Student: The target is the putative transcriptional regulatory protein YedW from Alteromonadales: MPNSFAFQHTTLEFKILVVEDDNLLNEQMSELLTAQGYAVTSCFDGDDALHLAVTQSFNLILLDVMLPGKDGLTMLNILRSCNNTPVIIVSAKHAEEERIKGLSAGADDYLAKPFNSQELLLRVDSVLRRAFKQDGKAPYVTNIEGLEVDSLHQQVSLHGAVVSFTPIEFGLLHILIKNQGQILLKPFLYQVVLNKRFSQYDRSLDMHMSRIRKKLNNAGWDGTRLQTVHGKGYCIK

The starting nanobody, numbered sequentially like the target, is: QLQLVESGGGLVQAGGSMRLSCAASRNLEYIEMGWHRQAPGKQRELVAKISFVATNYADSVKGRFTISRDNTKNTVYLQMNSLKVEDTAVYYCAAREYSSPLLYWGQGTQVTVSS

Predicted starting complex, target first:
Amino acid sequence: MPNSFAFQHTTLEFKILVVEDDNLLNEQMSELLTAQGYAVTSCFDGDDALHLAVTQSFNLILLDVMLPGKDGLTMLNILRSCNNTPVIIVSAKHAEEERIKGLSAGADDYLAKPFNSQELLLRVDSVLRRAFKQDGKAPYVTNIEGLEVDSLHQQVSLHGAVVSFTPIEFGLLHILIKNQGQILLKPFLYQVVLNKRFSQYDRSLDMHMSRIRKKLNNAGWDGTRLQTVHGKGYCIK
Amino acid sequence: QLQLVESGGGLVQAGGSMRLSCAASRNLEYIEMGWHRQAPGKQRELVAKISFVATNYADSVKGRFTISRDNTKNTVYLQMNSLKVEDTAVYYCAAREYSSPLLYWGQGTQVTVSS
């Protein structure tokens, strides 16, 4: 009988990003989730949260709508262009319009403030169970001509052989493939993946793209499909 | 509440160029903006769209049309080059806040391409 509880602790594999600018509330949520065996990362603003969400692997994001600067609905809109990581929006009781907008944007659930610990834990467990059923890999794996990009495990492979990418390289490649055929803008890529402002004198994005092309070519995937659109951004065709 | 006003339409010869403008009543940085068109007797169709993330174009206009925006002027532009008679339509500016299913529309501006 005791072993059934140990077997149920597969939640030790689950990583949760908590995005909340109120330090006390963020700490309270983070401590509660950690006590349940989740691996928790705390974040206090939307720009850092977007960067973490695209360069690291998370199973769930708790996202406060009321963030200073880039608010949670704006963050969610941008995030859904980047990946499908499950999101629970956290909103004030009287923010019904924001909750409707967030659910329409692809949030997986909402949590109204004030909430008790039981409500938080039940909604987190419910979303994780729905998102990570035994056969729930397909939304997190993208395949393009043998190149397989797995956002759940943050892994790239070509015909089953792993190709090693840094977190930034993975983030750029994943977003490009998710948006195949679209020109992704430099200011967006700098802010979200590189976590810095775009400057015409900064060549770091170009350097990362060059490294990605080289790795793809060396693995046997046509890296010329990763195209520079001068003055605008990048596209994978 | 988001108000959109198009300008720049008119008459142009085939092979010519024209620039449409759409002034918005507030900041556009994180709003998805687009141009749609409706030719006589046809359904309204997407021409181009721009968001914080990306641009996207209808196949019929790729390479000829360019969408851009100036957030300091709250304005979105459609630069139309190598115009064809088939491009004749009323052009509408559209916006979508966040993930709202609702689009805000301008009043439209007529573009007529003569042969």

All structures and outcomes here are predictions, not measurements.

Binder Y30 in CDR1 hydrogen-bonds to target K70 and touches T74 and I78. Binder V53 in CDR2 contacts target S81 and F188 and pairs backbones with L185. Is Y30F+V53E a gain-of-binding variant?

Tutor: No, it is predicted to lose binding. No reliable pose emerges, so the cause is uncertain: the missing hydroxyl or a charge beside target F188 could be responsible. The start remains the working design.

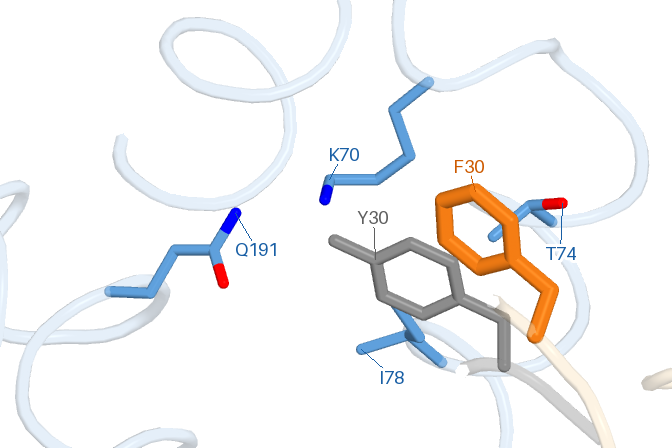
Y30F overlaid on the earlier pose near K70, T74, I78 and Q191, with the old side chain gray, the new orange and target residues blue. Here and below, any dashes link polar atoms that lie close in one sampled model; the text follows the consensus of the predictions, so the two can differ.

Student: Binder T55 pairs backbones with target I183. Would ordering Y30N+T55F give me a better binder?

Tutor: No, a far worse one is predicted, with no dependable pose. Asparagine may be too short to replace tyrosine, or phenylalanine too bulky at 55.

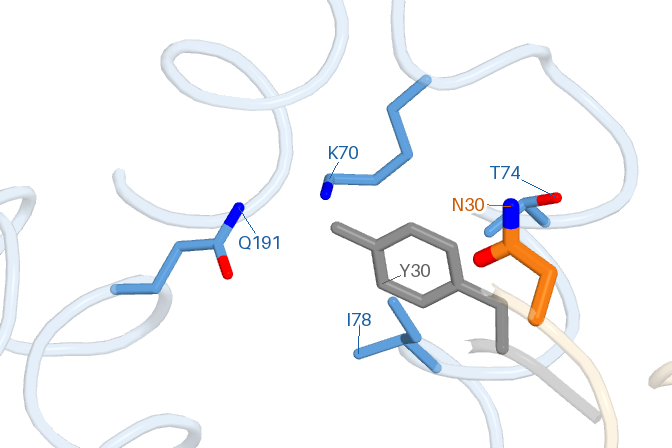
Y30N overlaid on the earlier pose near target K70, T74, I78 and Q191.

Student: Binder A54, next to V53, only grazes target Q182 through L185. How would you summarise V53E+A54R?

Tutor: Greatly reduced predicted binding. The placement is unresolved, but two long, charged side chains may suit the hydrophobic surface around target L185 and F188 poorly.

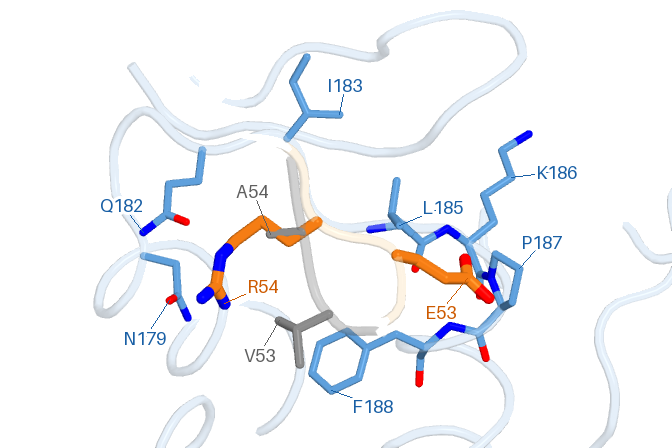
V53E+A54R overlaid on the earlier pose near target Q182, I183, L185 and F188.

Student: Given that binder T55 offers only its backbone bond to target I183, does T55I do anything at all?

Tutor: Yes, it greatly strengthens predicted binding and enters the working design. Isoleucine keeps that bond and nestles against target strand residues I183, L185 and K232, probably burying nonpolar surface better than threonine. Elsewhere, binder Y98 trades target D71 for N77 and I78, and binder S99 leaves target A105.

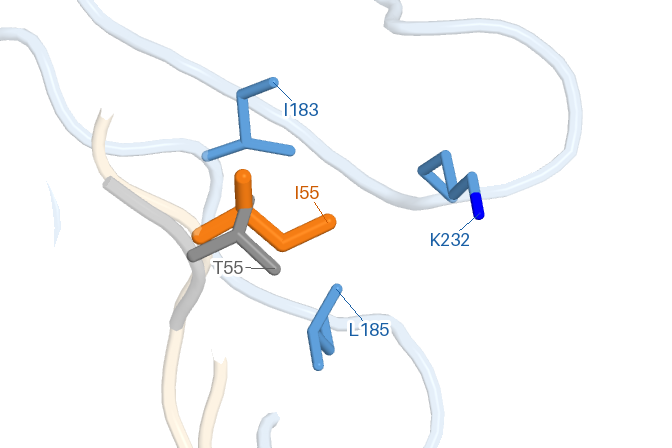
T55I beside target I183, L185 and K232.

Student: Binder S51 skims target L185, and R96 in CDR3 skims target N77. What happens with S51D+R96G?

Tutor: Predicted binding deteriorates. D51 still hardly reaches the target, and G96 has no stable contact. Binder P101 loses target K101, but other contacts form, leaving no clear explanation.

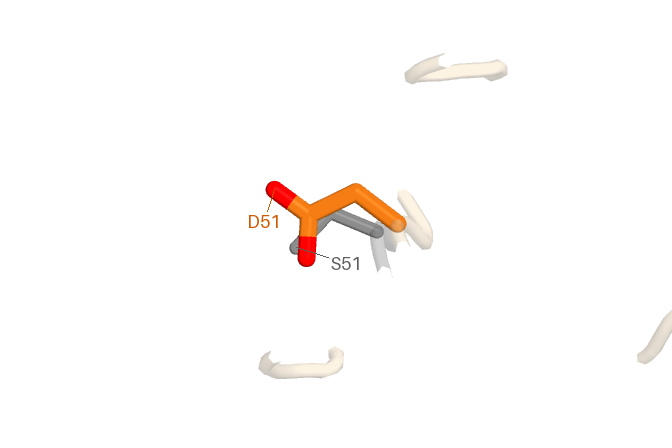
S51D, with no target residue close enough to draw.

Student: Binder F52 lies against target I78, F188 and Q191, and binder P101 against target K101. I need something at least as good as the working design. Does F52Y+P101S clear that bar?

Tutor: Yes, it is predicted to surpass it, and both edits carry forward. Y52 keeps an aromatic ring against target I78 and F188, while S101 makes no lasting contact. These contacts don't explain the gain, and neither edit can be credited alone.

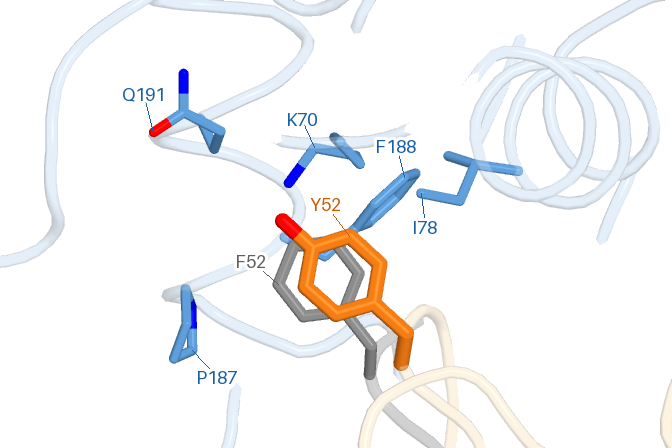
F52Y near target K70, I78, P187, F188 and Q191.

Student: Binder Y30 and Y52 share target I78 and also reach K70 and F188, respectively. Should Y30Q+Y52V count as a gain of binding?

Tutor: No, the modelled loss is large. Q30 has no stable contact, V52 only brushes the surface, and binder A54 and I55 lose packing against target L184 and I183. Removing both rings probably leaves this patch poorly covered.

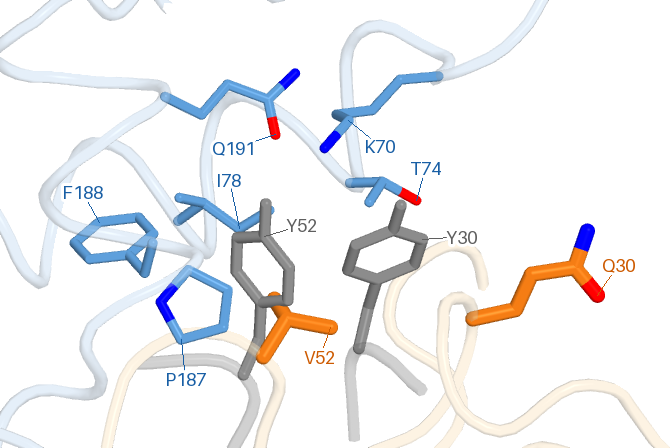
Y30Q+Y52V near target K70, T74, I78 and F188.

Student: Binder N56 touches target Q182, while binder S100 touches and hydrogen-bonds to target S104. Would N56R+S100N be a better binder to order?

Tutor: Yes, it is predicted to be better and becomes the working design. R56 stays against target Q182, and N100 rests against target K101 instead of S104. Why this helps despite the lost hydrogen bonds is unclear.

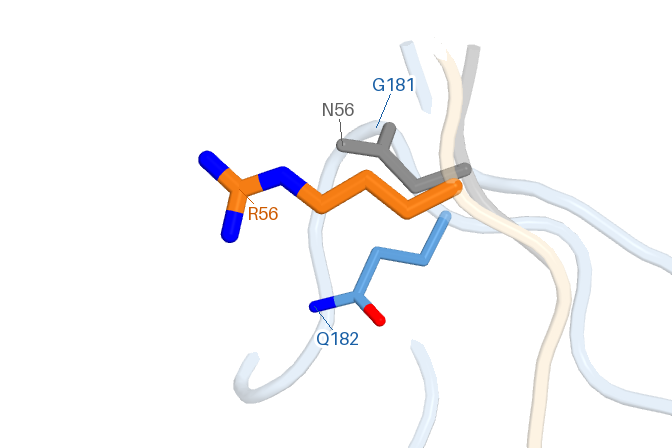
N56R beside target G181 and Q182.

Student: Binder Y30 still bonds to target K70 and covers T74 and I78. What is the consequence of Y30Q alone?

Tutor: Sharply reduced predicted binding. Glutamine merely grazes target G69, K70 and T74. A polar tip apparently cannot replace tyrosine's broad ring and well-placed hydroxyl.

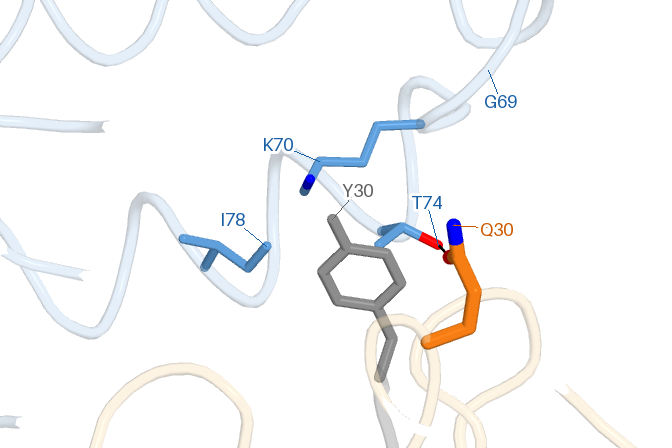
Y30Q near target G69, K70, T74 and I78.

Student: Binder I55 sits against target I183, L185 and K232, and binder N100 against target K101. Does I55W+N100D affect binding?

Tutor: Yes, it is expected to weaken it greatly. Yet W55 keeps the same partners and D100 gains a salt bridge to target K101, so the contacts don't account for it. Tryptophan may fit awkwardly, or aspartate may pay too much to shed water.

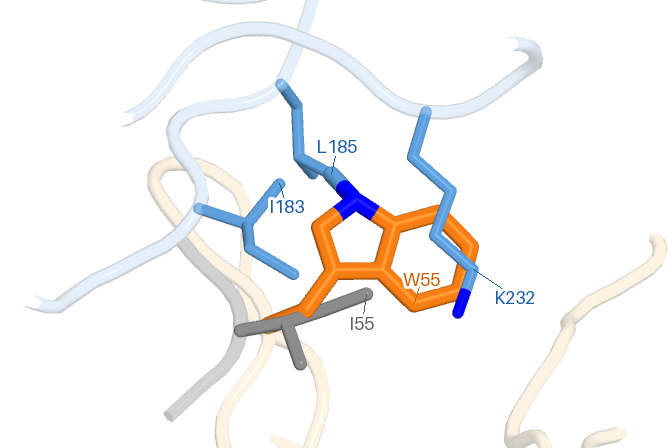
I55W beside target I183, L185 and K232.

Student: Binder Y98 lies along target helix residues T74, N77 and I78, with a backbone hydrogen bond to N77. What happens with Y98M?

Tutor: Binding deteriorates in the prediction. Methionine keeps target N77 and I78 but loses T74, and binder R96 loses its hydrogen bond to N77. A flexible chain probably covers the helix less well than a ring.

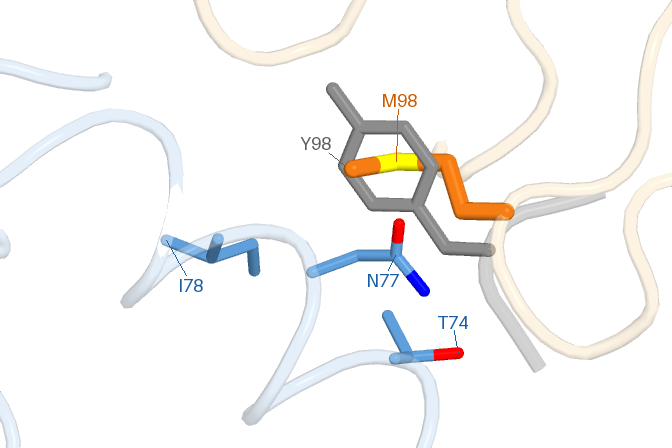
Y98M beside target T74, N77 and I78.

Student: Binder R56 leans on target loop residue Q182. Is R56T at least as good as the working design?

Tutor: Yes, it is predicted to match it, though R56 stays. Threonine keeps the contact and adds a hydrogen bond to Q182, suggesting that arginine's length and charge are dispensable.

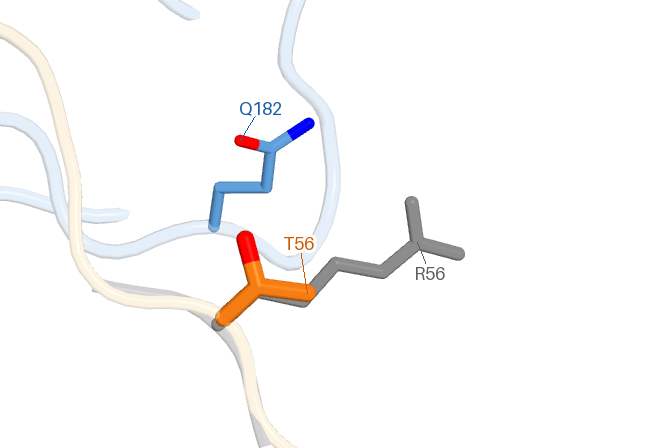
R56T beside target Q182.

Student: With binder R56 on target Q182 and binder Y98 on target T74, N77 and I78, does R56S+Y98F gain binding?

Tutor: No, it is predicted to be neutral and isn't adopted. S56 retains target Q182, while F98 shifts to touch target L73, N77, K101, S104 and A105. Alongside the methionine result, this suggests the ring matters more than its hydroxyl, although the paired edit limits that inference.

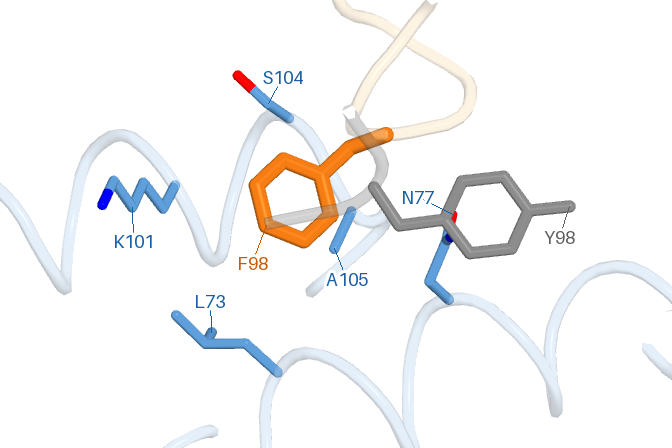
Y98F near target L73, N77, K101, S104 and A105, with the old binder overlaid on the new pose.

Student: Binder S51 just brushes target L185, as binder Y57 does target I183 and K232. Would ordering S51Y+Y57F get me a better binder?

Tutor: No, a much worse one is expected. There is no trustworthy pose to inspect, but a large ring at 51 might crowd CDR2.

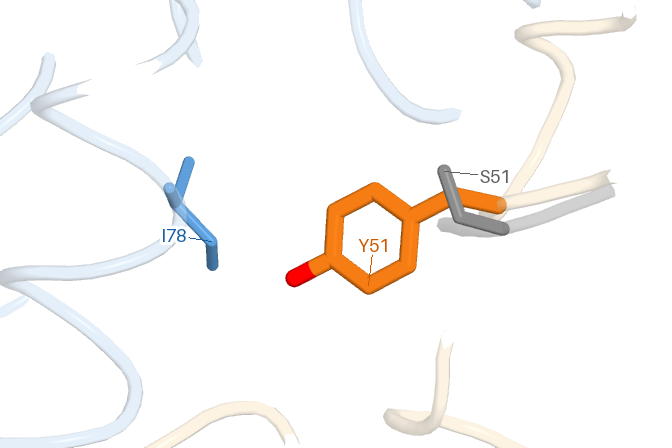
S51Y overlaid on the earlier pose near target I78.

Student: Binder Y57 has only those glancing contacts, whereas binder R96 hydrogen-bonds to target N77. How would you sum up Y57L+R96K?

Tutor: Essentially unaltered predicted binding, so the working design stands. Neither new residue holds a stable target contact, which suggests that hydrogen bond is expendable.

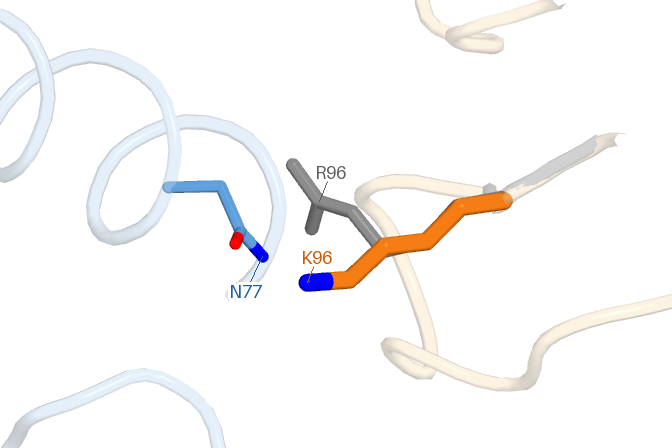
R96K near target N77.

Student: Which design ranks best overall?

Tutor: The one carrying F52Y+T55I+N56R+S100N+P101S, with a confidently modelled interface and far better predicted binding than the start: QLQLVESGGGLVQAGGSMRLSCAASRNLEYIEMGWHRQAPGKQRELVAKISYVAIRYADSVKGRFTISRDNTKNTVYLQMNSLKVEDTAVYYCAAREYSNSLLYWGQGTQVTVSS

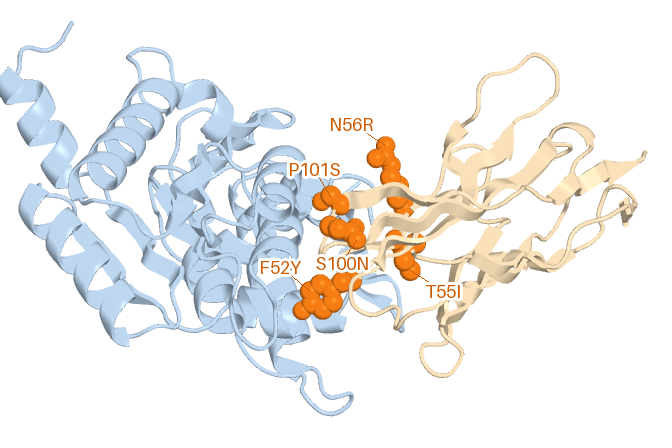
The final complex, with the target pale blue, the binder pale orange and side chains that differ from the start as orange spheres.

Student: So what does this target want from a binder?

Tutor: The predictions favor aromatic rings at binder positions 30, 52 and 98, gathered around target I78. Tyrosine is preferred at 30, where it also bonds to target K70, while tyrosine or phenylalanine appears workable at 52 and 98.

They also favor CDR2 pairing its backbone with target I183 and L185, using branched hydrophobic residues: valine at 53 and especially isoleucine at 55. Binder position 56 accepts several polar side chains, and 57 and 96 tolerate leucine and lysine together. Binder N100 and S101 are supported only as parts of paired edits.

Avoid replacing binder Y30 with glutamine or Y98 with methionine. Paired edits also caution, less conclusively, against charges at 51, 53 and 54 and bulky rings at 51 and 55. An added salt bridge or hydrogen bond does not guarantee better predicted binding.